A phenylalanine on a helix, with a leucine beside it and a tyrosine one turn away, marks this site on the probable mitochondrial tetraacyldisaccharide 4'-kinase (LPXK) of Arabidopsis thaliana. Nearby lie a strand, a charged helix and a glycine-rich loop.

Target sequence: IASSLYGVALQIRRSLYRYSLLQKHRLPVPVISVGNLSWGGNGKTPMVEYISQFLVDSGLTPLILTRGYAGGDEVKMLERHLRGGPVKIGVGANRAATAALFLDKYGCVDSSSLRSFFDLHERAQVWTISEKIGCIILDDGMQHWSLSRDLEIVMLNGLNPWGNGHLMPHGPLREPLLALERADVAVVHHVDLITKQSLRDIENMIQGFKKSIPIFYSKMVPKYLFDVKNARSHVALEALRCASVLCVSAIGSADAFVKSIEMTGAHYVDRLDFSDHHLFEAEDVETMSRRAKGLEHKSNCKPIIVVTEKDYDRDPEILKCLDSYTVLVLCSELQITPILETDVDSFNYTLMKALAAKFYVSS

Starting nanobody (VHH): QVQLVESGGGVVQPGRSLRLSCAASGFTFDDYAMGWYRQAPGKQRELVASISSGGSTINYADSVKGRFTISRDNSKNTMYLQMNSLKPEDTAVYYCARVEVYETSGYYEVFDYWGQGTQVTVSS

Structure prediction before any mutation:
Amino acid sequence: IASSLYGVALQIRRSLYRYSLLQKHRLPVPVISVGNLSWGGNGKTPMVEYISQFLVDSGLTPLILTRGYAGGDEVKMLERHLRGGPVKIGVGANRAATAALFLDKYGCVDSSSLRSFFDLHERAQVWTISEKIGCIILDDGMQHWSLSRDLEIVMLNGLNPWGNGHLMPHGPLREPLLALERADVAVVHHVDLITKQSLRDIENMIQGFKKSIPIFYSKMVPKYLFDVKNARSHVALEALRCASVLCVSAIGSADAFVKSIEMTGAHYVDRLDFSDHHLFEAEDVETMSRRAKGLEHKSNCKPIIVVTEKDYDRDPEILKCLDSYTVLVLCSELQITPILETDVDSFNYTLMKALAAKFYVSS
Amino acid sequence: QVQLVESGGGVVQPGRSLRLSCAASGFTFDDYAMGWYRQAPGKQRELVASISSGGSTINYADSVKGRFTISRDNSKNTMYLQMNSLKPEDTAVYYCARVEVYETSGYYEVFDYWGQGTQVTVSS
Repeated sequence: IASSLYGVALQIRRSLYRYSLLQKHRLPVPVISVGNLSWGGNGKTPMVEYISQFLVDSGLTPLILTRGYAGGDEVKMLERHLRGGPVKIGVGANRAATAALFLDKYGCVDSSSLRSFFDLHERAQVWTISEKIGCIILDDGMQHWSLSRDLEIVMLNGLNPWGNGHLMPHGPLREPLLALERADVAVVHHVDLITKQSLRDIENMIQGFKKSIPIFYSKMVPKYLFDVKNARSHVALEALRCASVLCVSAIGSADAFVKSIEMTGAHYVDRLDFSDHHLFEAEDVETMSRRAKGLEHKSNCKPIIVVTEKDYDRDPEILKCLDSYTVLVLCSELQITPILETDVDSFNYTLMKALAAKFYVSS
Repeated sequence: QVQLVESGGGVVQPGRSLRLSCAASGFTFDDYAMGWYRQAPGKQRELVASISSGGSTINYADSVKGRFTISRDNSKNTMYLQMNSLKPEDTAVYYCARVEVYETSGYYEVFDYWGQGTQVTVSS
């Protein structure tokens, strides 16, 4: 059985050589990896989206490479957010094969053009964007070792960065913490929801593994809601002010979601947490209805049920079965948050500098 | 060792229905998007429908939209194609295929393994 799995891996390797990869372990455009050490709520997918939009605004067309893990709900969310723009999203189990096929199909920006872009980026016009691929982003790329990356970004959940400190299955860690030595940048997510002491403890732990690593900070900023019965609707966050809200989620960061709703000024907030990646069923809808009815009696007003984008994208139709209640989806964006003297420009500058370095070294 | 075995083809009158099945083995079915292709005599193979690994993203050719439904049951390692309101122009050999790579927009899909096909004939 083990040799059969190894044989499949060799066939995949041979397919990569068949497609004439341009580099053995390197691709002809800059590669950014966004990953994590643990499962749950660390802001990986929102960061991929943030970087994608930044690159588009800077004049490059990014290609996001993802495996489509866990039924593809994160892929669906990325597609929904990035639809209508130039970003390409390639899905496949073999990231190198996916890269090769997309680079062949769309072309890649040549080295001299990329070098000129990075040398002159302050003066580049937004509308000079090539339709050719200028950068690759590996979604959940830290454990995918077969591709060389020019920048390794590690996301950490500020609310629970280490879990219980144990690898799966006993804890949420995908790798030992020593893997932080491979990171070029660390980002502590949900920093608006933790104490300064917790943040300092996290920083000290990270720096214990890699002393000089740049550490940046991020948070999710609620922007708007939409009604599950009309995904094109746009409901202002103010609709939750002074309301009774039932928060329903099946995500790894339920505490962060609930805190976000509490910050809207809702009068009563109740929660119904399911396990991460749980697919809602008719029985769950009945549970939601019963919980909402209980909250209605307690608060003397009809509650609004609020879910996450991930829960919506998993199965948009099941939530429409809640006919008696308004069901809204909370839409948020990742924001780089300055703590001391660090700001958004410093993070974006770090990205561009790391990508530019590819052309100074390889010439 | 990857095997894709189609079944459910046959001869039917116009307006009738057929349901095709594709039994998959030799790989982790849940990890892969899948598709149905068809090839009429003297024509090139064309995509009929595709479905993501979790079943939530589905694409149809314009010629079958509204009449055909693709689905999958990951617990049974099986993909299905429900073909309603069949027309003579639907006559073809139908192939099950595994998607190696796709673009989320649906503009680009690459398939690495194919079944042997099942014949569907729509004639009065």

All structures and outcomes here are computed rather than measured, and real binding may differ. Residues are numbered sequentially, not by an antibody scheme. Each step changes the parent sequence, the best binder so far, mostly in its binding loops, CDR1 to CDR3.

## Step 1: Nonpolar changes in CDR3

The binder with V to W at position 101, Y to V at 102, T to I at 104 and Y to W at 108 is predicted to underperform the parent sequence. Originally, binder V101 rests against target T98, L101 and F102, while binder Y102 and T104 form backbone hydrogen bonds with target V91 and I89. The variant cannot be placed reliably, and no single change can be blamed.

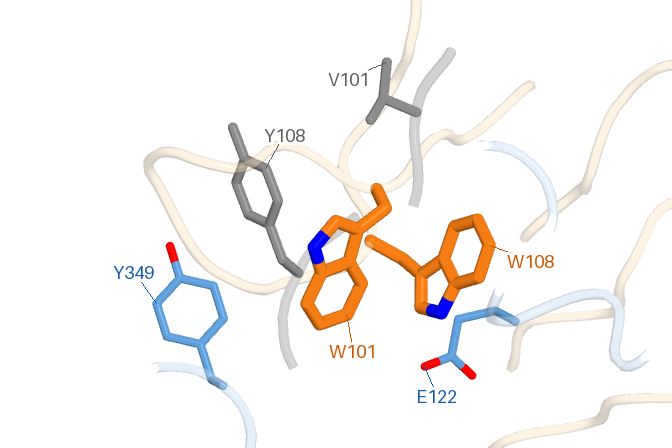
Changes to W at 101 and 108 (old side chains gray, new orange), with the old binder overlaid on the new pose near target E122 and Y349 (blue). The close-ups each come from a single predicted structure, whose polar contacts are dashed; the text goes by what most predictions agree on, which may be fewer bonds.

## Step 2: CDR2 and CDR3

Changing S to H at position 53, G to Q at 54, V to Q at 101, Y to V at 102 and E to Q at 103 weakens predicted affinity. No dependable pose emerges. Polar glutamine may be ill suited to the largely nonpolar patch that binder V101 covers.

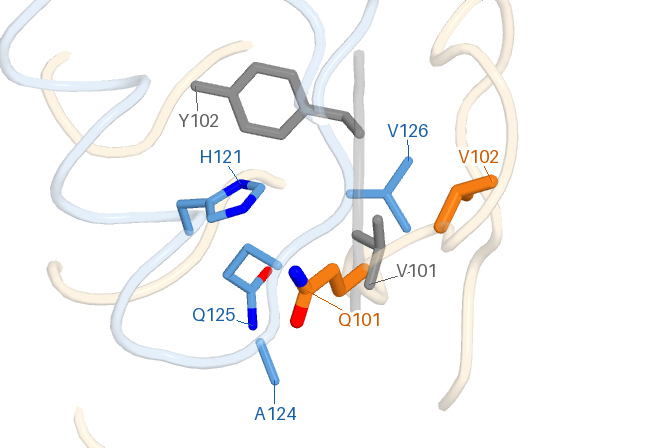
V to Q at 101 and Y to V at 102, old binder overlaid on the new pose, near target H121 and Q125.

## Step 3: The CDR1 aspartates

Predicted binding holds with D to S at position 30 and D to Y at 31, and the parent sequence stays. Binder D31 loses its salt bridge to target R67, which suggests that this charge pair is dispensable.

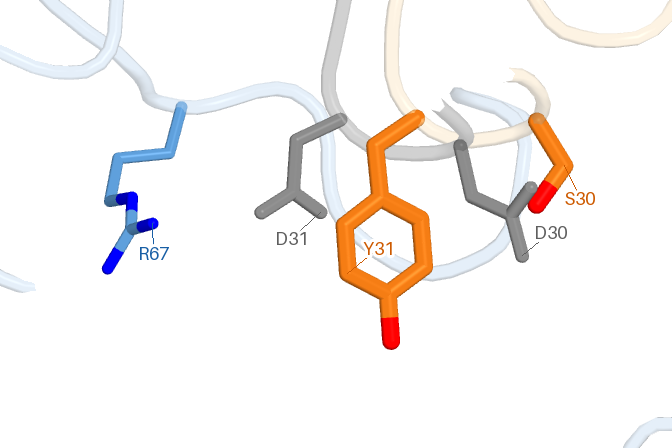
D to S at 30 and D to Y at 31, with target R67.

## Step 4: CDR1 and CDR2

With D to S at positions 30 and 31 and S to Y at 53, the binder is expected to underperform its parent. Its pose is uncertain. Binder S53 only grazes target G68, and a ring may not fit so near that loop.

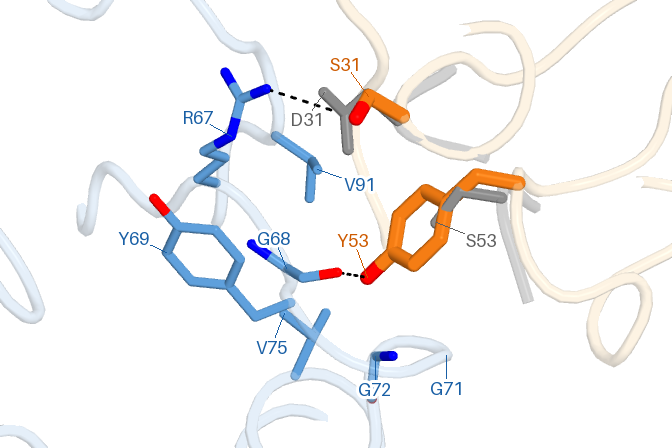
S to Y at 53 and D to S at 31, with target R67, G68 and Y69.

## Step 5: CDR1 and CDR3

Changing D to S at positions 30 and 31, Y to S at 107, E to T at 109 and V to I at 110 slightly improves predicted affinity, and all are kept. Binder S31 hydrogen-bonds to target R67 in place of the salt bridge. New hydrogen bonds from binder S107 and S53 to target K105 and G68 may offset looser packing of binder I110 on target L101.

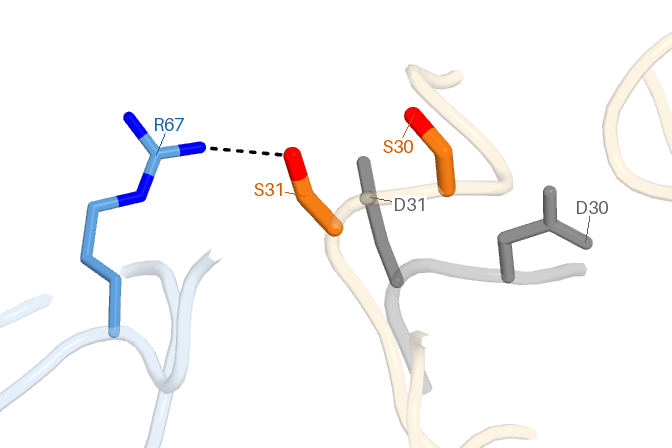
D to S at 30 and 31, with target R67.

## Step 6: Along CDR3

Modelled binding improves slightly with E to D at position 103, Y to W at 108, T to E at 109 and I to V at 110, giving a new parent sequence. The shorter binder D103 stops packing against target Y106, but the broader binder W108 now lies against that ring and hydrogen-bonds to it. Binder V110 regains target L101, while binder S107 loses its hydrogen bond.

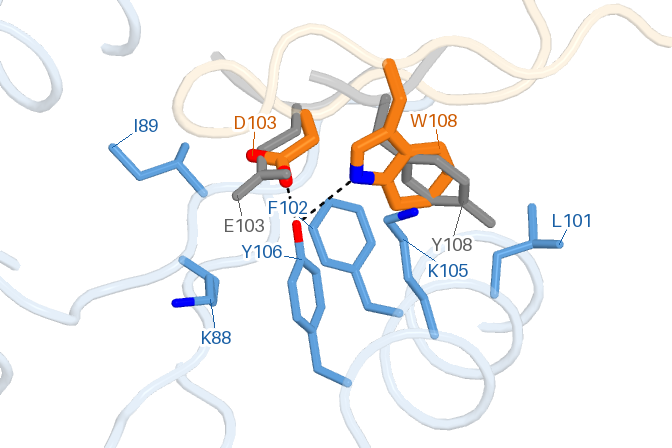
Y to W at 108 and E to D at 103, with target F102, K105 and Y106.

## Step 7: Exchanging aromatics

The binder with Y to W at position 102 and W to Y at 108 is predicted to match its parent and is not adopted. Binder W102 preserves the backbone bond to target V91. Binder Y108 makes no lasting contact, perhaps compensated by a salt bridge from binder D103 to target K105.

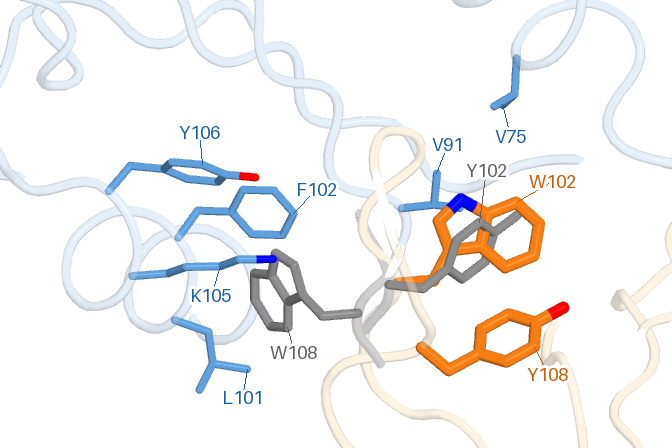
Y to W at 102 and W to Y at 108, with target V91 and K105.

## Step 8: Position 32

Changing Y to V at position 32 weakens predicted affinity. The tyrosine leans on target A93, apparently beyond valine's reach. The pose shifts, and hydrogen bonds to target R67 and G71 disappear, so the ring may help orient the binder.

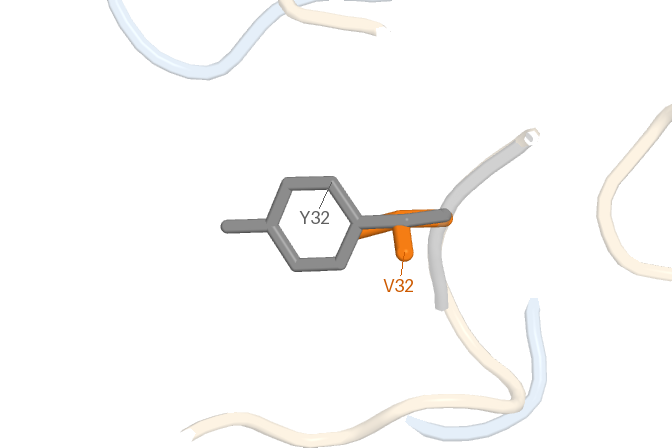
Y to V at 32, with the old binder overlaid on the new pose.

## Step 9: Position 110

Computed binding worsens with V to R at position 110. Arginine still meets target L101, but its charge probably suits leucine poorly. Binder W108 also stops packing against target Y106, and the hydrogen bond to target R67 is lost.

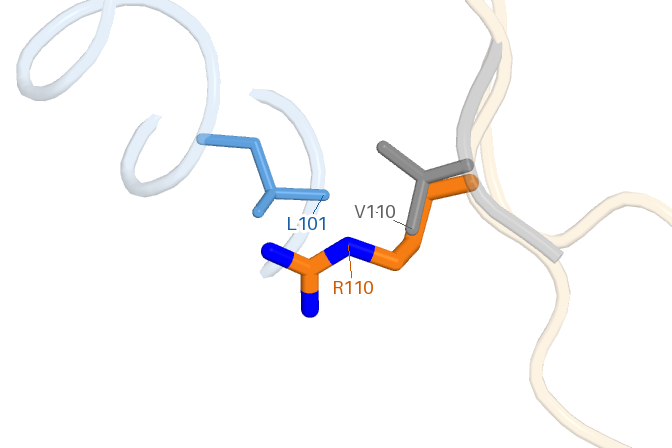
V to R at 110, with target L101.

## Step 10: Position 56

The binder with S to D at position 56 is expected to match the parent sequence, which stays. Aspartate gains a salt bridge to target K76 but gives up serine's hydrogen bond to the target G71 backbone, plausibly an even trade.

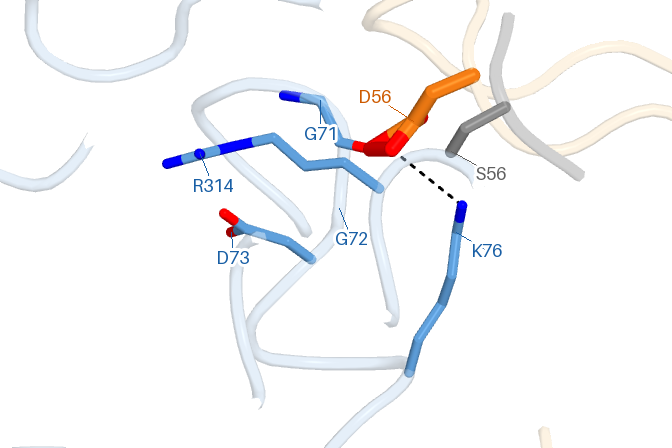
S to D at 56, with target G71 and K76.

## Step 11: Charge in CDR3

Changing E to Q at position 100 and S to K at 107 improves predicted affinity, and both carry forward. Like the glutamate, binder Q100 brushes uncharged target residues, including A97 and L101, while binder K107 just reaches target Y106. These contacts do not explain the gain, though a neutral amide may be easier to withdraw from water.

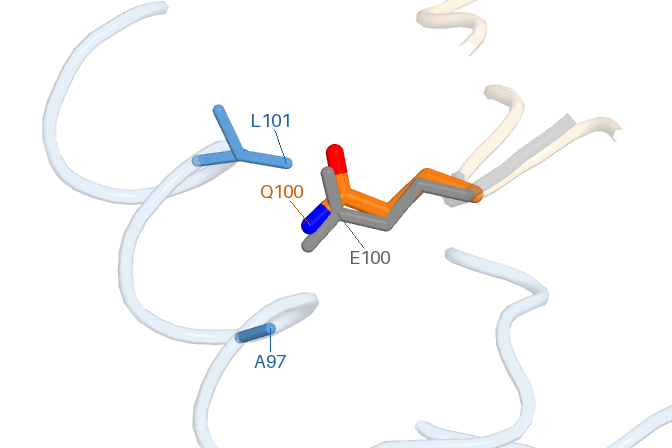
E to Q at 100, with target A97 and L101.

## Step 12: Positions 101 and 108

Predicted binding worsens greatly with V to F at position 101 and W to L at 108, leaving no trustworthy pose. Both original residues contact target L101 and F102. Phenylalanine may crowd this helix, or leucine may cover too little of it.

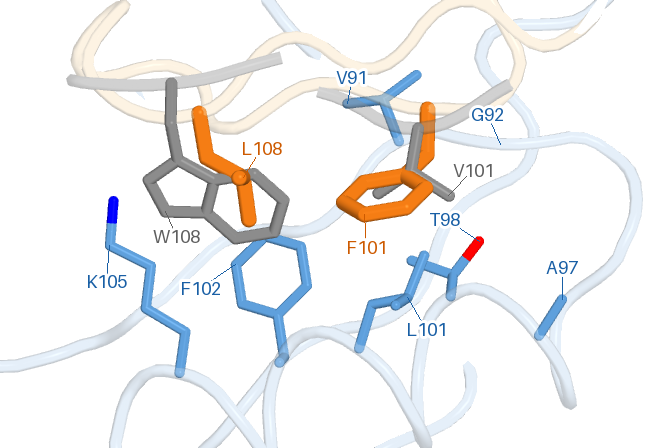
V to F at 101 and W to L at 108, with target T98, L101 and F102.

## Step 13: Positions 33, 103 and 108

The binder with A to L at position 33, D to E at 103 and W to Y at 108 is predicted to underperform its parent. Binder E103 and Y108 recover their starting contacts, and neither residue at 33 steadily touches the target, so the contacts offer no clear cause.

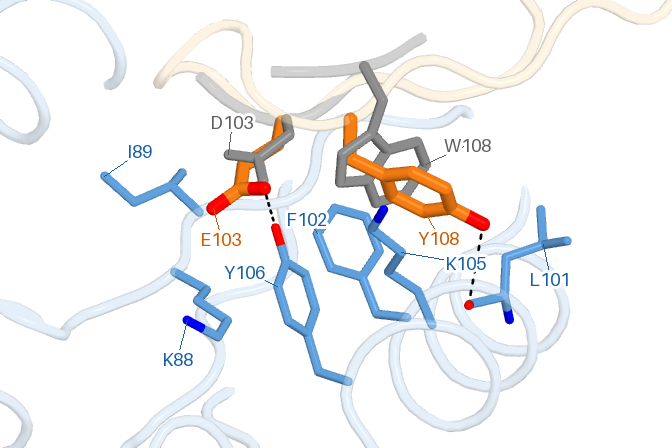
D to E at 103 and W to Y at 108, with target F102 and Y106.

## Step 14: Positions 103 and 108

Changing only D to E at position 103 and W to Y at 108 slightly improves predicted affinity, and both are kept. The longer binder E103 spans target F102 and Y106, and binder Y108 hydrogen-bonds to the target L101 backbone. This isolates binder L33 as the previous step's liability, perhaps through crowding within the nanobody.

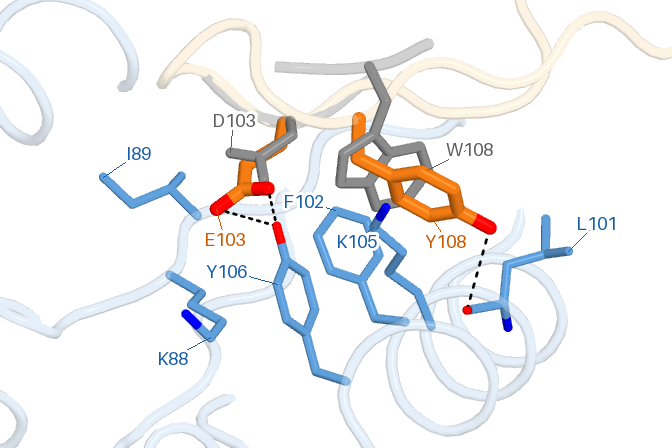
D to E at 103 and W to Y at 108, with target L101, F102 and Y106.

## Step 15: Position 104

Modelled binding worsens with T to I at position 104. Isoleucine retains the contacts with target E79 and I89 and even adds target V75. Removing a hydroxyl beside the charged glutamate may cost more than the extra packing returns.

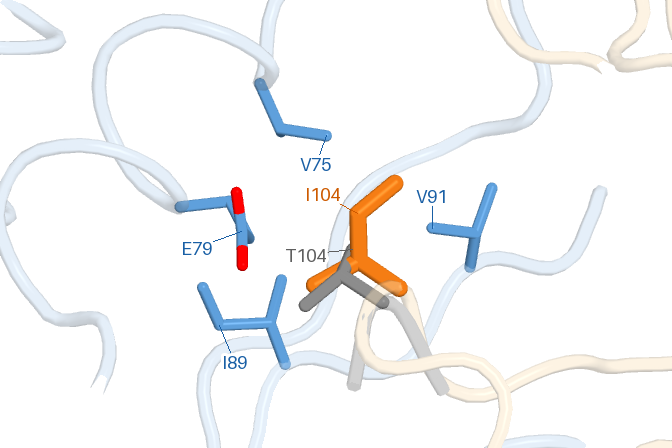
T to I at 104, with target V75, E79 and I89.

## Step 16: Position 103

The binder with E to W at position 103 is predicted to fall far below its parent and has no reliable pose. Flexible glutamate lies along target F102 and hydrogen-bonds to target Y106, an arrangement that a bulky indole probably cannot reproduce.

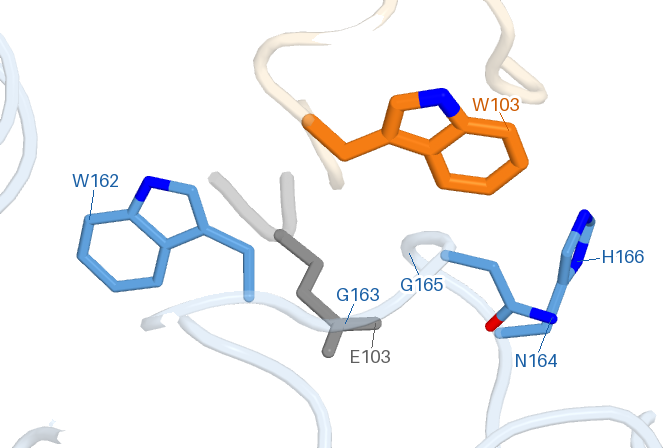
E to W at 103, old binder overlaid on the new pose, near target W162 and H166.

## Step 17: Positions 35 and 102

Changing G to S at position 35 and Y to W at 102 slightly improves predicted affinity, and both are retained. Binder W102 engages target V91 as tyrosine does, and binder S35 makes no steady contact. Binder S53 regains its bond to target G68, lost in step 14, but neither change can be credited alone.

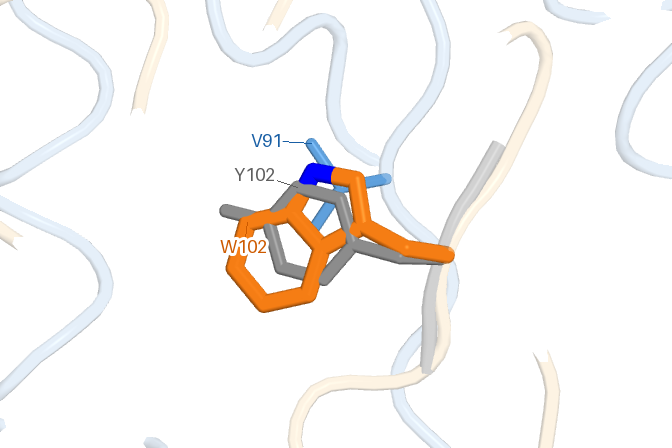
Y to W at 102, with target V91.

## Step 18: Positions 56 and 57

Predicted binding improves with S to D at position 56 and T to W at 57, and both are kept. Where threonine only skims target K76, tryptophan spreads across target V75, K76 and E79, presumably on their nonpolar carbons. Binder D56 hydrogen-bonds to target G72 and K76. Since aspartate alone makes little difference in an earlier parent, tryptophan is the likelier contributor.

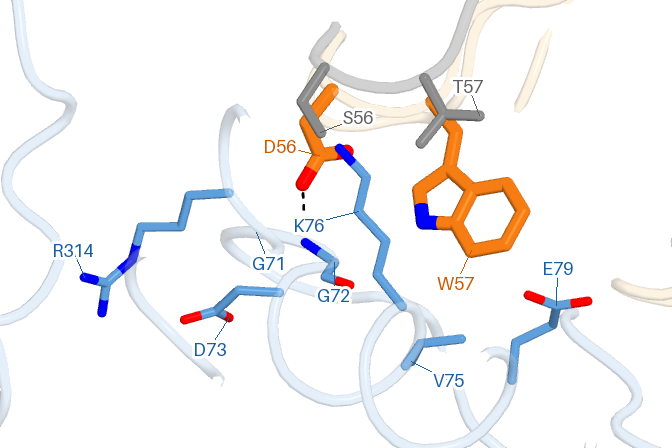
S to D at 56 and T to W at 57, with target G72, V75, K76 and E79.

## What the target asks of a binder

Step 18 gives the best design overall, predicted to bind far better than the start.

Final sequence: QVQLVESGGGVVQPGRSLRLSCAASGFTFSSYAMSWYRQAPGKQRELVASISSGGDWINYADSVKGRFTISRDNSKNTMYLQMNSLKPEDTAVYYCARVQVWETSGKYEVFDYWGQGTQVTVSS

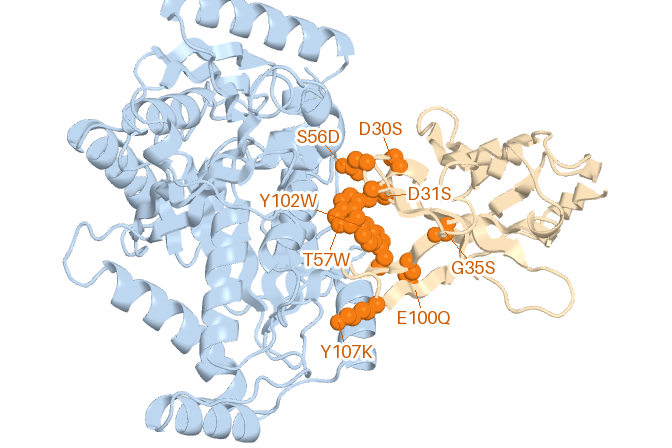
The final complex, with the target pale blue, the binder pale orange and side chains that differ from the start as orange spheres.

The predictions favor a CDR3 that engages a strand and a helix together. An aromatic residue at binder position 102 and threonine at 104 pair through their backbones with target V91 and I89. The helix bearing target L101, F102 and Y106 takes a compact valine at binder position 101, an acidic hydrogen-bonding residue at 103 and an aromatic at 108, with neutral glutamine at 100 alongside. Outside CDR3, they favor binder Y32 against target A93, and binder D56 and W57 around target K76.

They disfavor tryptophan at binder position 103, isoleucine at 104, arginine at 110, valine at 32 and leucine at 33. Every replacement of binder V101 also fares poorly, although each comes with other changes.